The binder covers a mostly helical face of a four-helix bundle copper-binding protein from a Chloroflexota bacterium. Methionines and other nonpolar side chains run along this face, among acidic residues, glutamines and histidines.

Target sequence: MPQNTQNQGNQPGQVEIQQCIRDCMNCYHVCLQTAKACQQAGGEHARQEHIWMLHDCADMCQAAAHFLEHSNPLYGYVTSAAAQITNHTGEQCALMGDDDCANACKTASWSLQQVSKMVAF

Starting binder: MKEELKYAELALKALARHIISLAVNKGPEKVEQFERVFAKFARDAAREMKRAAEEDPSLKDDTDEYIRIAREVGEGMREAVRKA

Backbone model:
Amino acid sequence: MPQNTQNQGNQPGQVEIQQCIRDCMNCYHVCLQTAKACQQAGGEHARQEHIWMLHDCADMCQAAAHFLEHSNPLYGYVTSAAAQITNHTGEQCALMGDDDCANACKTASWSLQQVSKMVAF
Amino acid sequence: MKEELKYAELALKALARHIISLAVNKGPEKVEQFERVFAKFARDAAREMKRAAEEDPSLKDDTDEYIRIAREVGEGMREAVRKA
């Protein structure tokens, strides 16, 4: 179902918002833990650009969760940007074999997409 | 509203850093889509903050500050991408 089957409202439902907040905070925590594990592993995992990407993704997830928690009318724009960043970060984590992070990012990306579609345009 | 400005700025800076990293590591063709996301986010957030400031003039200075920061971050990002 691309939308609520009974209601064509312009706002996402409360269940979808709460799920997105949880997924973003989980992605935030997993990205930070993955950055620590990557630094300890060394080599390609510890490349500074990879570490920065993980921290940037965590920052975006934290921002998105904040806007959603406070029902700020800007959350549609922040969630749209966060969906793209988490998707990219998830792809990079999968290539590196960081599957827990890849899964957390993919989950957050999906949740962010659903929320952003309901408020956009 | 000051907190919303803080998090919008955090998001813009994180996205700009992501774009710069992508340009350096994967090439300029990989950044075009993300640059469009940056521009759209920056404009749409500014529009919402301007709308809020029309209803509450005490938000005017914060809105002007956000717009200035978004411009500076965008200019710095584009310069860094060009040099990559």

All structures here are computed, and calculation, not experiment, decides whether a swap strengthens, weakens or maintains binding.

The binder has two helices. On the first, Y7 lies against target Q62, A63, H66 and F67, while R17 pairs with target D56 and D59. On the second, F34 meets target Q84, and F41 meets target Y77 and V78. Each variant is built from and compared with the incumbent, the best design so far. Swaps always refer to binder residues.

The first variant combines L10->N with F41->Y and is strongly disfavored by the calculation. In the incumbent, L10 rests against target D59 and F41 against target Y77 and V78. Both swaps add polarity, which may spoil that packing, but the variant has no reliable modelled pose and neither swap can be singled out.

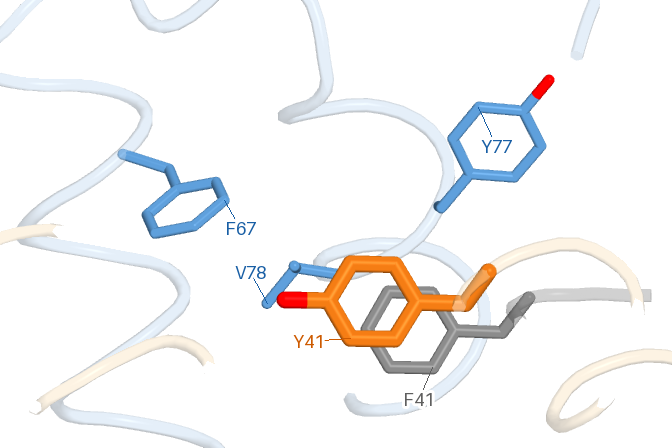
F41->Y beside target F67, Y77 and V78, with the old side chain gray, the new one orange and target residues blue. These views use one predicted model apiece and draw its polar contacts as dashes; the text goes by what most predictions agree on, which may be fewer bonds.

L15->E with R17->Y is also strongly disfavored. The pair puts a charge where leucine touches target A81 and removes the cation that bridges to target D56 and D59. Either could be costly on an acidic face, though the variant cannot be placed well enough to read its contacts.

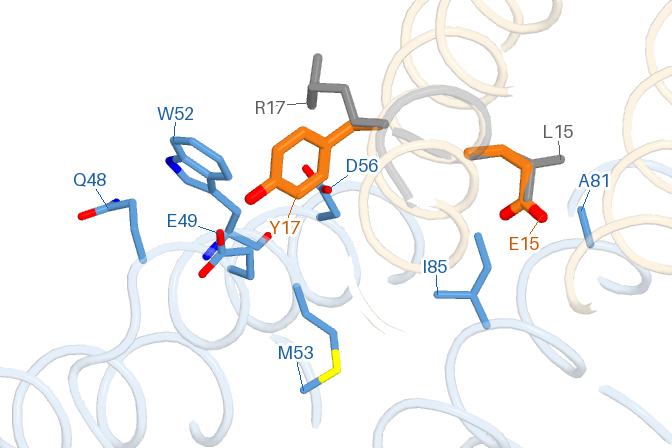
R17->Y and L15->E, overlaid on the incumbent's pose, near target W52, D56, A81 and I85.

Pairing F41->S with D44->W on the second helix is disfavored. Serine gives up the ring lying against target Y77 and V78, while tryptophan adds bulk where aspartate only grazes target L74 and Y77. A ring at the new site apparently cannot stand in for the old one, although the pose is again uncertain.

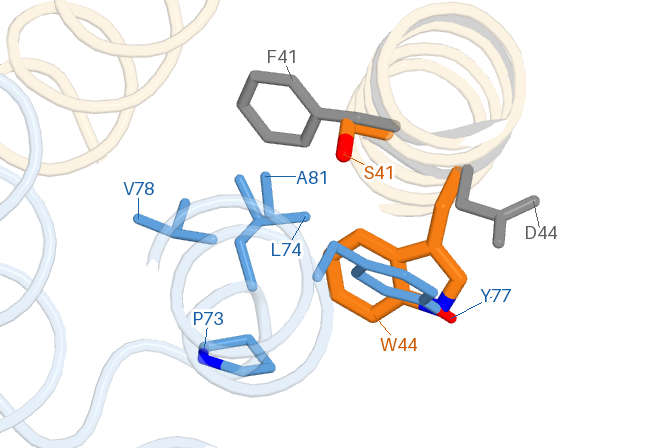
D44->W and F41->S, overlaid on the incumbent's pose, near target L74, Y77 and V78.

R17->Q, made alone, is disfavored by the calculation. Glutamine still touches target D56, but the salt bridges to D56 and D59 disappear, as does the contact of binder E3 with target H66. The likely lesson is that a neutral polar group cannot replace a positive charge beside these aspartates.

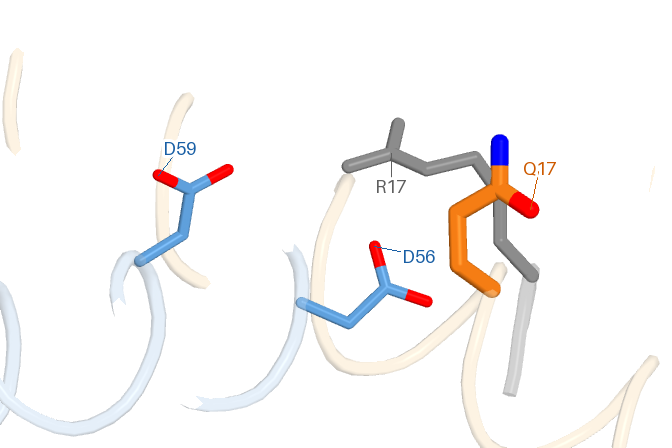
R17->Q with target D56 and D59.

A8->L is strongly favored, and this variant replaces the starting design as the incumbent. Alanine on the first helix scarcely reaches target F67, whereas leucine packs against both F67 and L74, plausibly filling a hydrophobic gap. Distant contacts appear too: binder L22 meets target H88, binder V24 meets target E49, and binder Q33 hydrogen-bonds to target Q84.

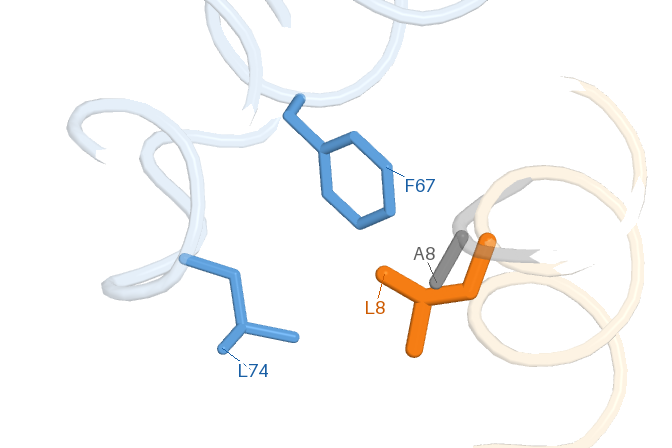
A8->L with target F67 and L74.

At the far end of the first helix, N25->L is favored and carried forward. A hydrogen bond to target R47 gives way to packing against R47, E49 and M53. Charged residues have nonpolar stems, and covering these along with a methionine may be worth more than that bond. Binder S21 and L22 also gain contact with target M53, while binder H18 stops packing against target H88.

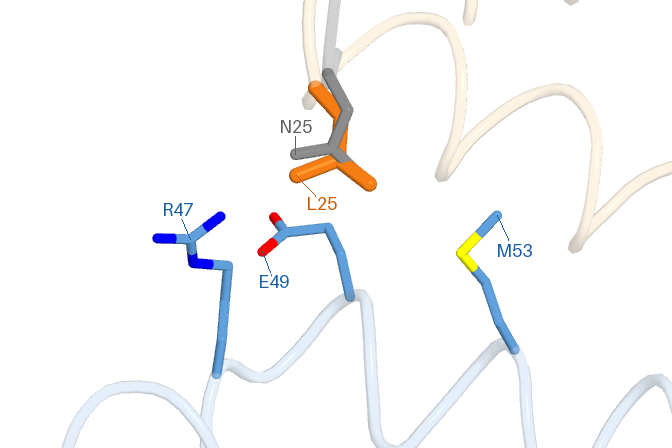
N25->L with target R47, E49 and M53.

When Y7->E accompanies A14->H, the calculation strongly disfavors the result. Glutamate keeps target H66 and F67 but loses the tyrosine's reach to Q62 and A63. Histidine replaces a small residue tucked against target D56 and M60, and contacts D59 and M60 instead. New hydrogen bonds to target H66 and D59 seem not to repay the disturbed packing, though the two effects cannot be separated.

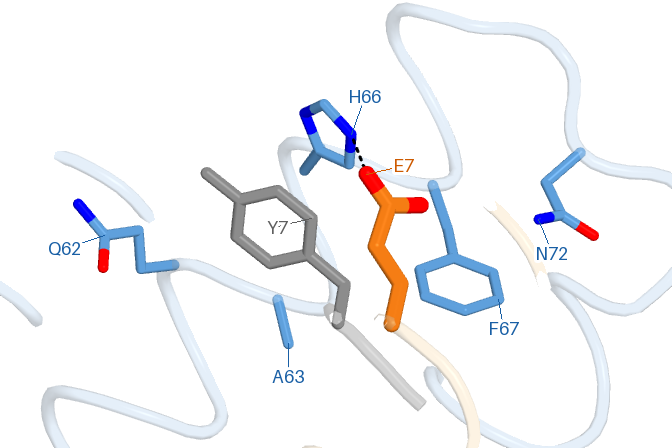
Y7->E with target Q62, A63, H66, F67 and N72.

V24->I is neither favored nor disfavored, so the incumbent keeps valine. Both side chains lie against target E49, and the extra carbon finds no new partner.

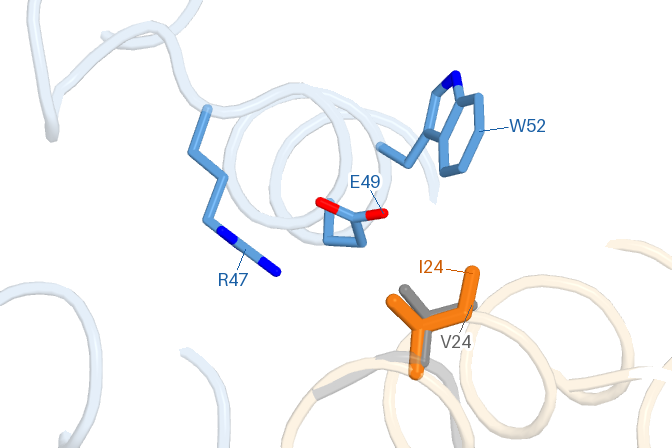
V24->I with target R47, E49 and W52.

The variant carrying L25->S and F34->R is disfavored. Serine holds none of leucine's contacts with target R47, E49 and M53. Arginine hydrogen-bonds to target Q84 but gives up the ring's packing against Q84, I85 and H88. The binder shifts, perhaps because both helices lose a nonpolar support at once.

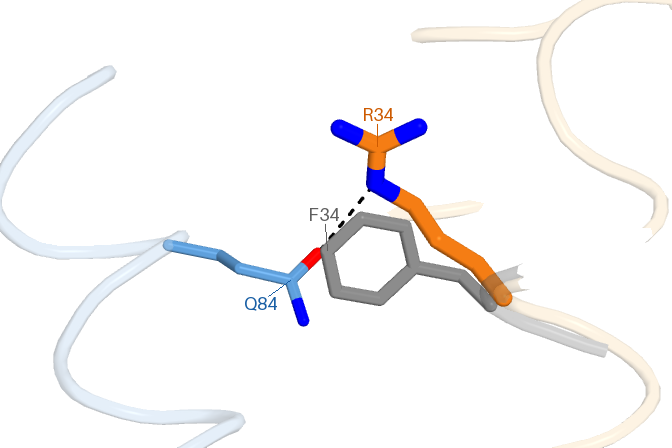
F34->R beside target Q84, with the incumbent overlaid on the variant's pose.

On its own, L25->R is disfavored by the calculation. Arginine might be expected to pair with target E49, but it leaves that patch and only brushes target H88 and Q92. Binder H18 and S21 also lose target M53. This single swap suggests that compact nonpolar packing suits the site better than a long cation does.

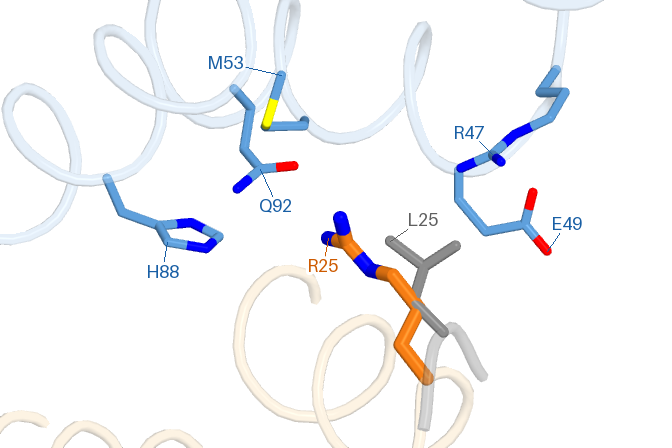
L25->R with target R47, E49, M53, H88 and Q92.

H18->V together with L25->Y is strongly disfavored. In the incumbent, histidine touches target M53 and I85 and makes hydrogen bonds to H88 and, through backbone, to D56. Valine retains only I85. Tyrosine leaves the leucine's patch for target H88, and the pose shifts. Lost hydrogen bonds, an oversized ring or both could be responsible.

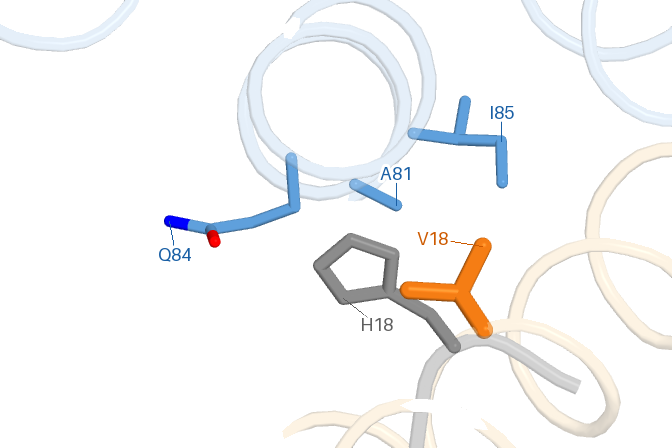
H18->V near target A81, Q84 and I85, with the incumbent overlaid on the variant's pose.

Combining G27->D with A52->M gives a favored variant, and both swaps enter the incumbent. Methionine on the second helix reaches target P73, where alanine has no lasting contact. Binder M49 also gains target L74, and binder H18 gains a hydrogen bond to target D56. Extended nonpolar packing is a plausible cause, but the loop aspartate may contribute even without a steady target contact.

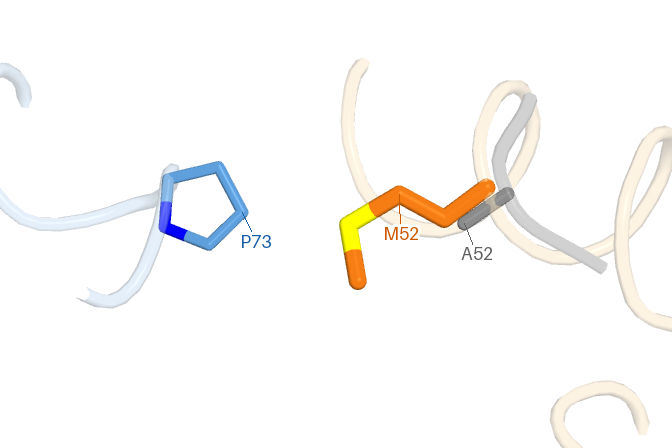
A52->M with target P73.

L22->I leaves the prediction about level and is not kept. Isoleucine holds target H88 but loses M53, and a hydrogen bond from binder H18 to target D56 disappears. The contacts do not explain why these losses cost so little.

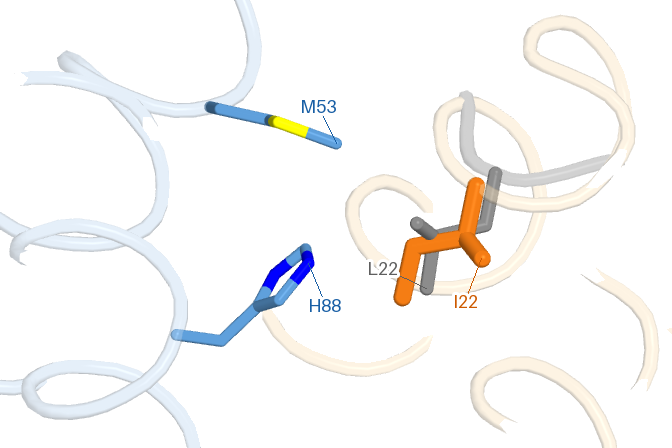
L22->I with target M53 and H88.

With E3->Q, the calculation shows no real preference, and glutamate stays. Either residue rests against target H66, which suggests that this contact near the binder's N terminus does not depend on charge.

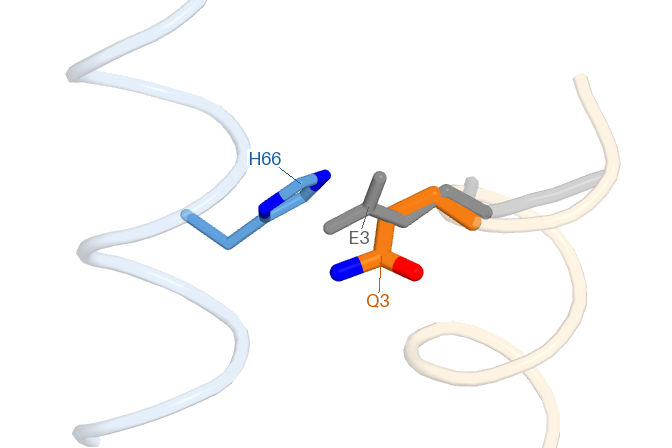
E3->Q with target H66.

L10->K comes out about even, leaving the incumbent in place. Lysine still lies against target D59 and adds a hydrogen bond to Q62, but binder R17 loses its salt bridge to target D59 and binder H18 its packing against target D56. The gain and losses may cancel.

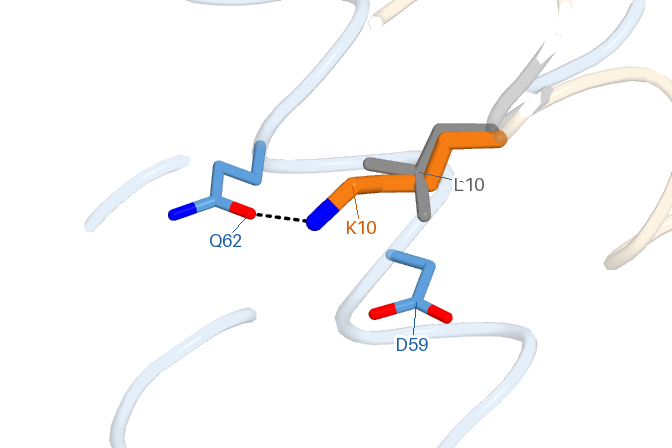
L10->K with target D59 and Q62.

A11->N is likewise neutral and is not carried forward. Asparagine touches target M60 as alanine does, and binder L15 now reaches that methionine too. There seems to be room for a slightly larger, polar residue, but no reward for it.

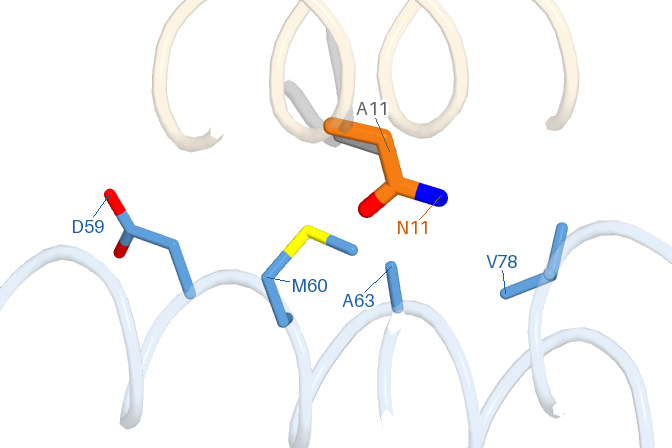
A11->N with target D59, M60, A63 and V78.

The best design overall carries A8->L, N25->L, G27->D and A52->M. The calculation strongly favors it over the start and models its interface with confidence.

Final binder: MKEELKYLELALKALARHIISLAVLKDPEKVEQFERVFAKFARDAAREMKRMAEEDPSLKDDTDEYIRIAREVGEGMREAVRKA

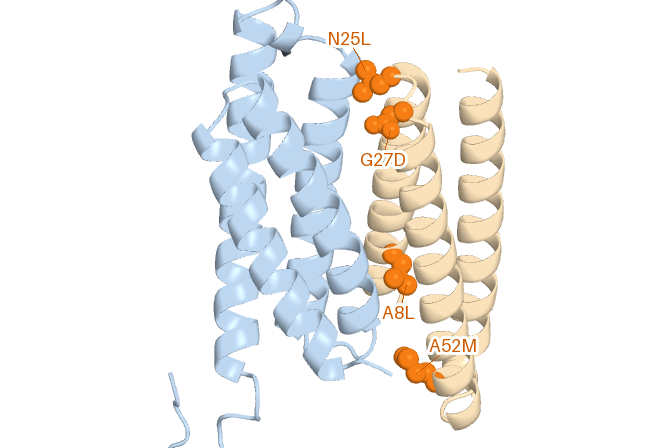
The whole final complex, with the target pale blue, the binder pale orange and side chains that differ from the start as orange spheres.

The predictions favor a binder with nonpolar packing toward both ends of its first helix: L8 against target F67 and L74, and L25 against target R47, E49 and M53. Between them, they favor a positive R17 facing target D56 and D59. Single swaps support each of these choices.

Evidence from paired swaps is less direct. It points to keeping the binder's aromatic Y7, F34 and F41, a small A14 and a hydrogen-bonding H18, and to adding M52 against target P73, in company with binder D27. Binder positions 3, 10, 11, 22 and 24 each tolerate the swap tried there alone, without predicted gain.

What the predictions discourage is neutralizing binder position 17, placing a polar or charged residue at position 25, and trading broad aromatic packing for an isolated hydrogen bond.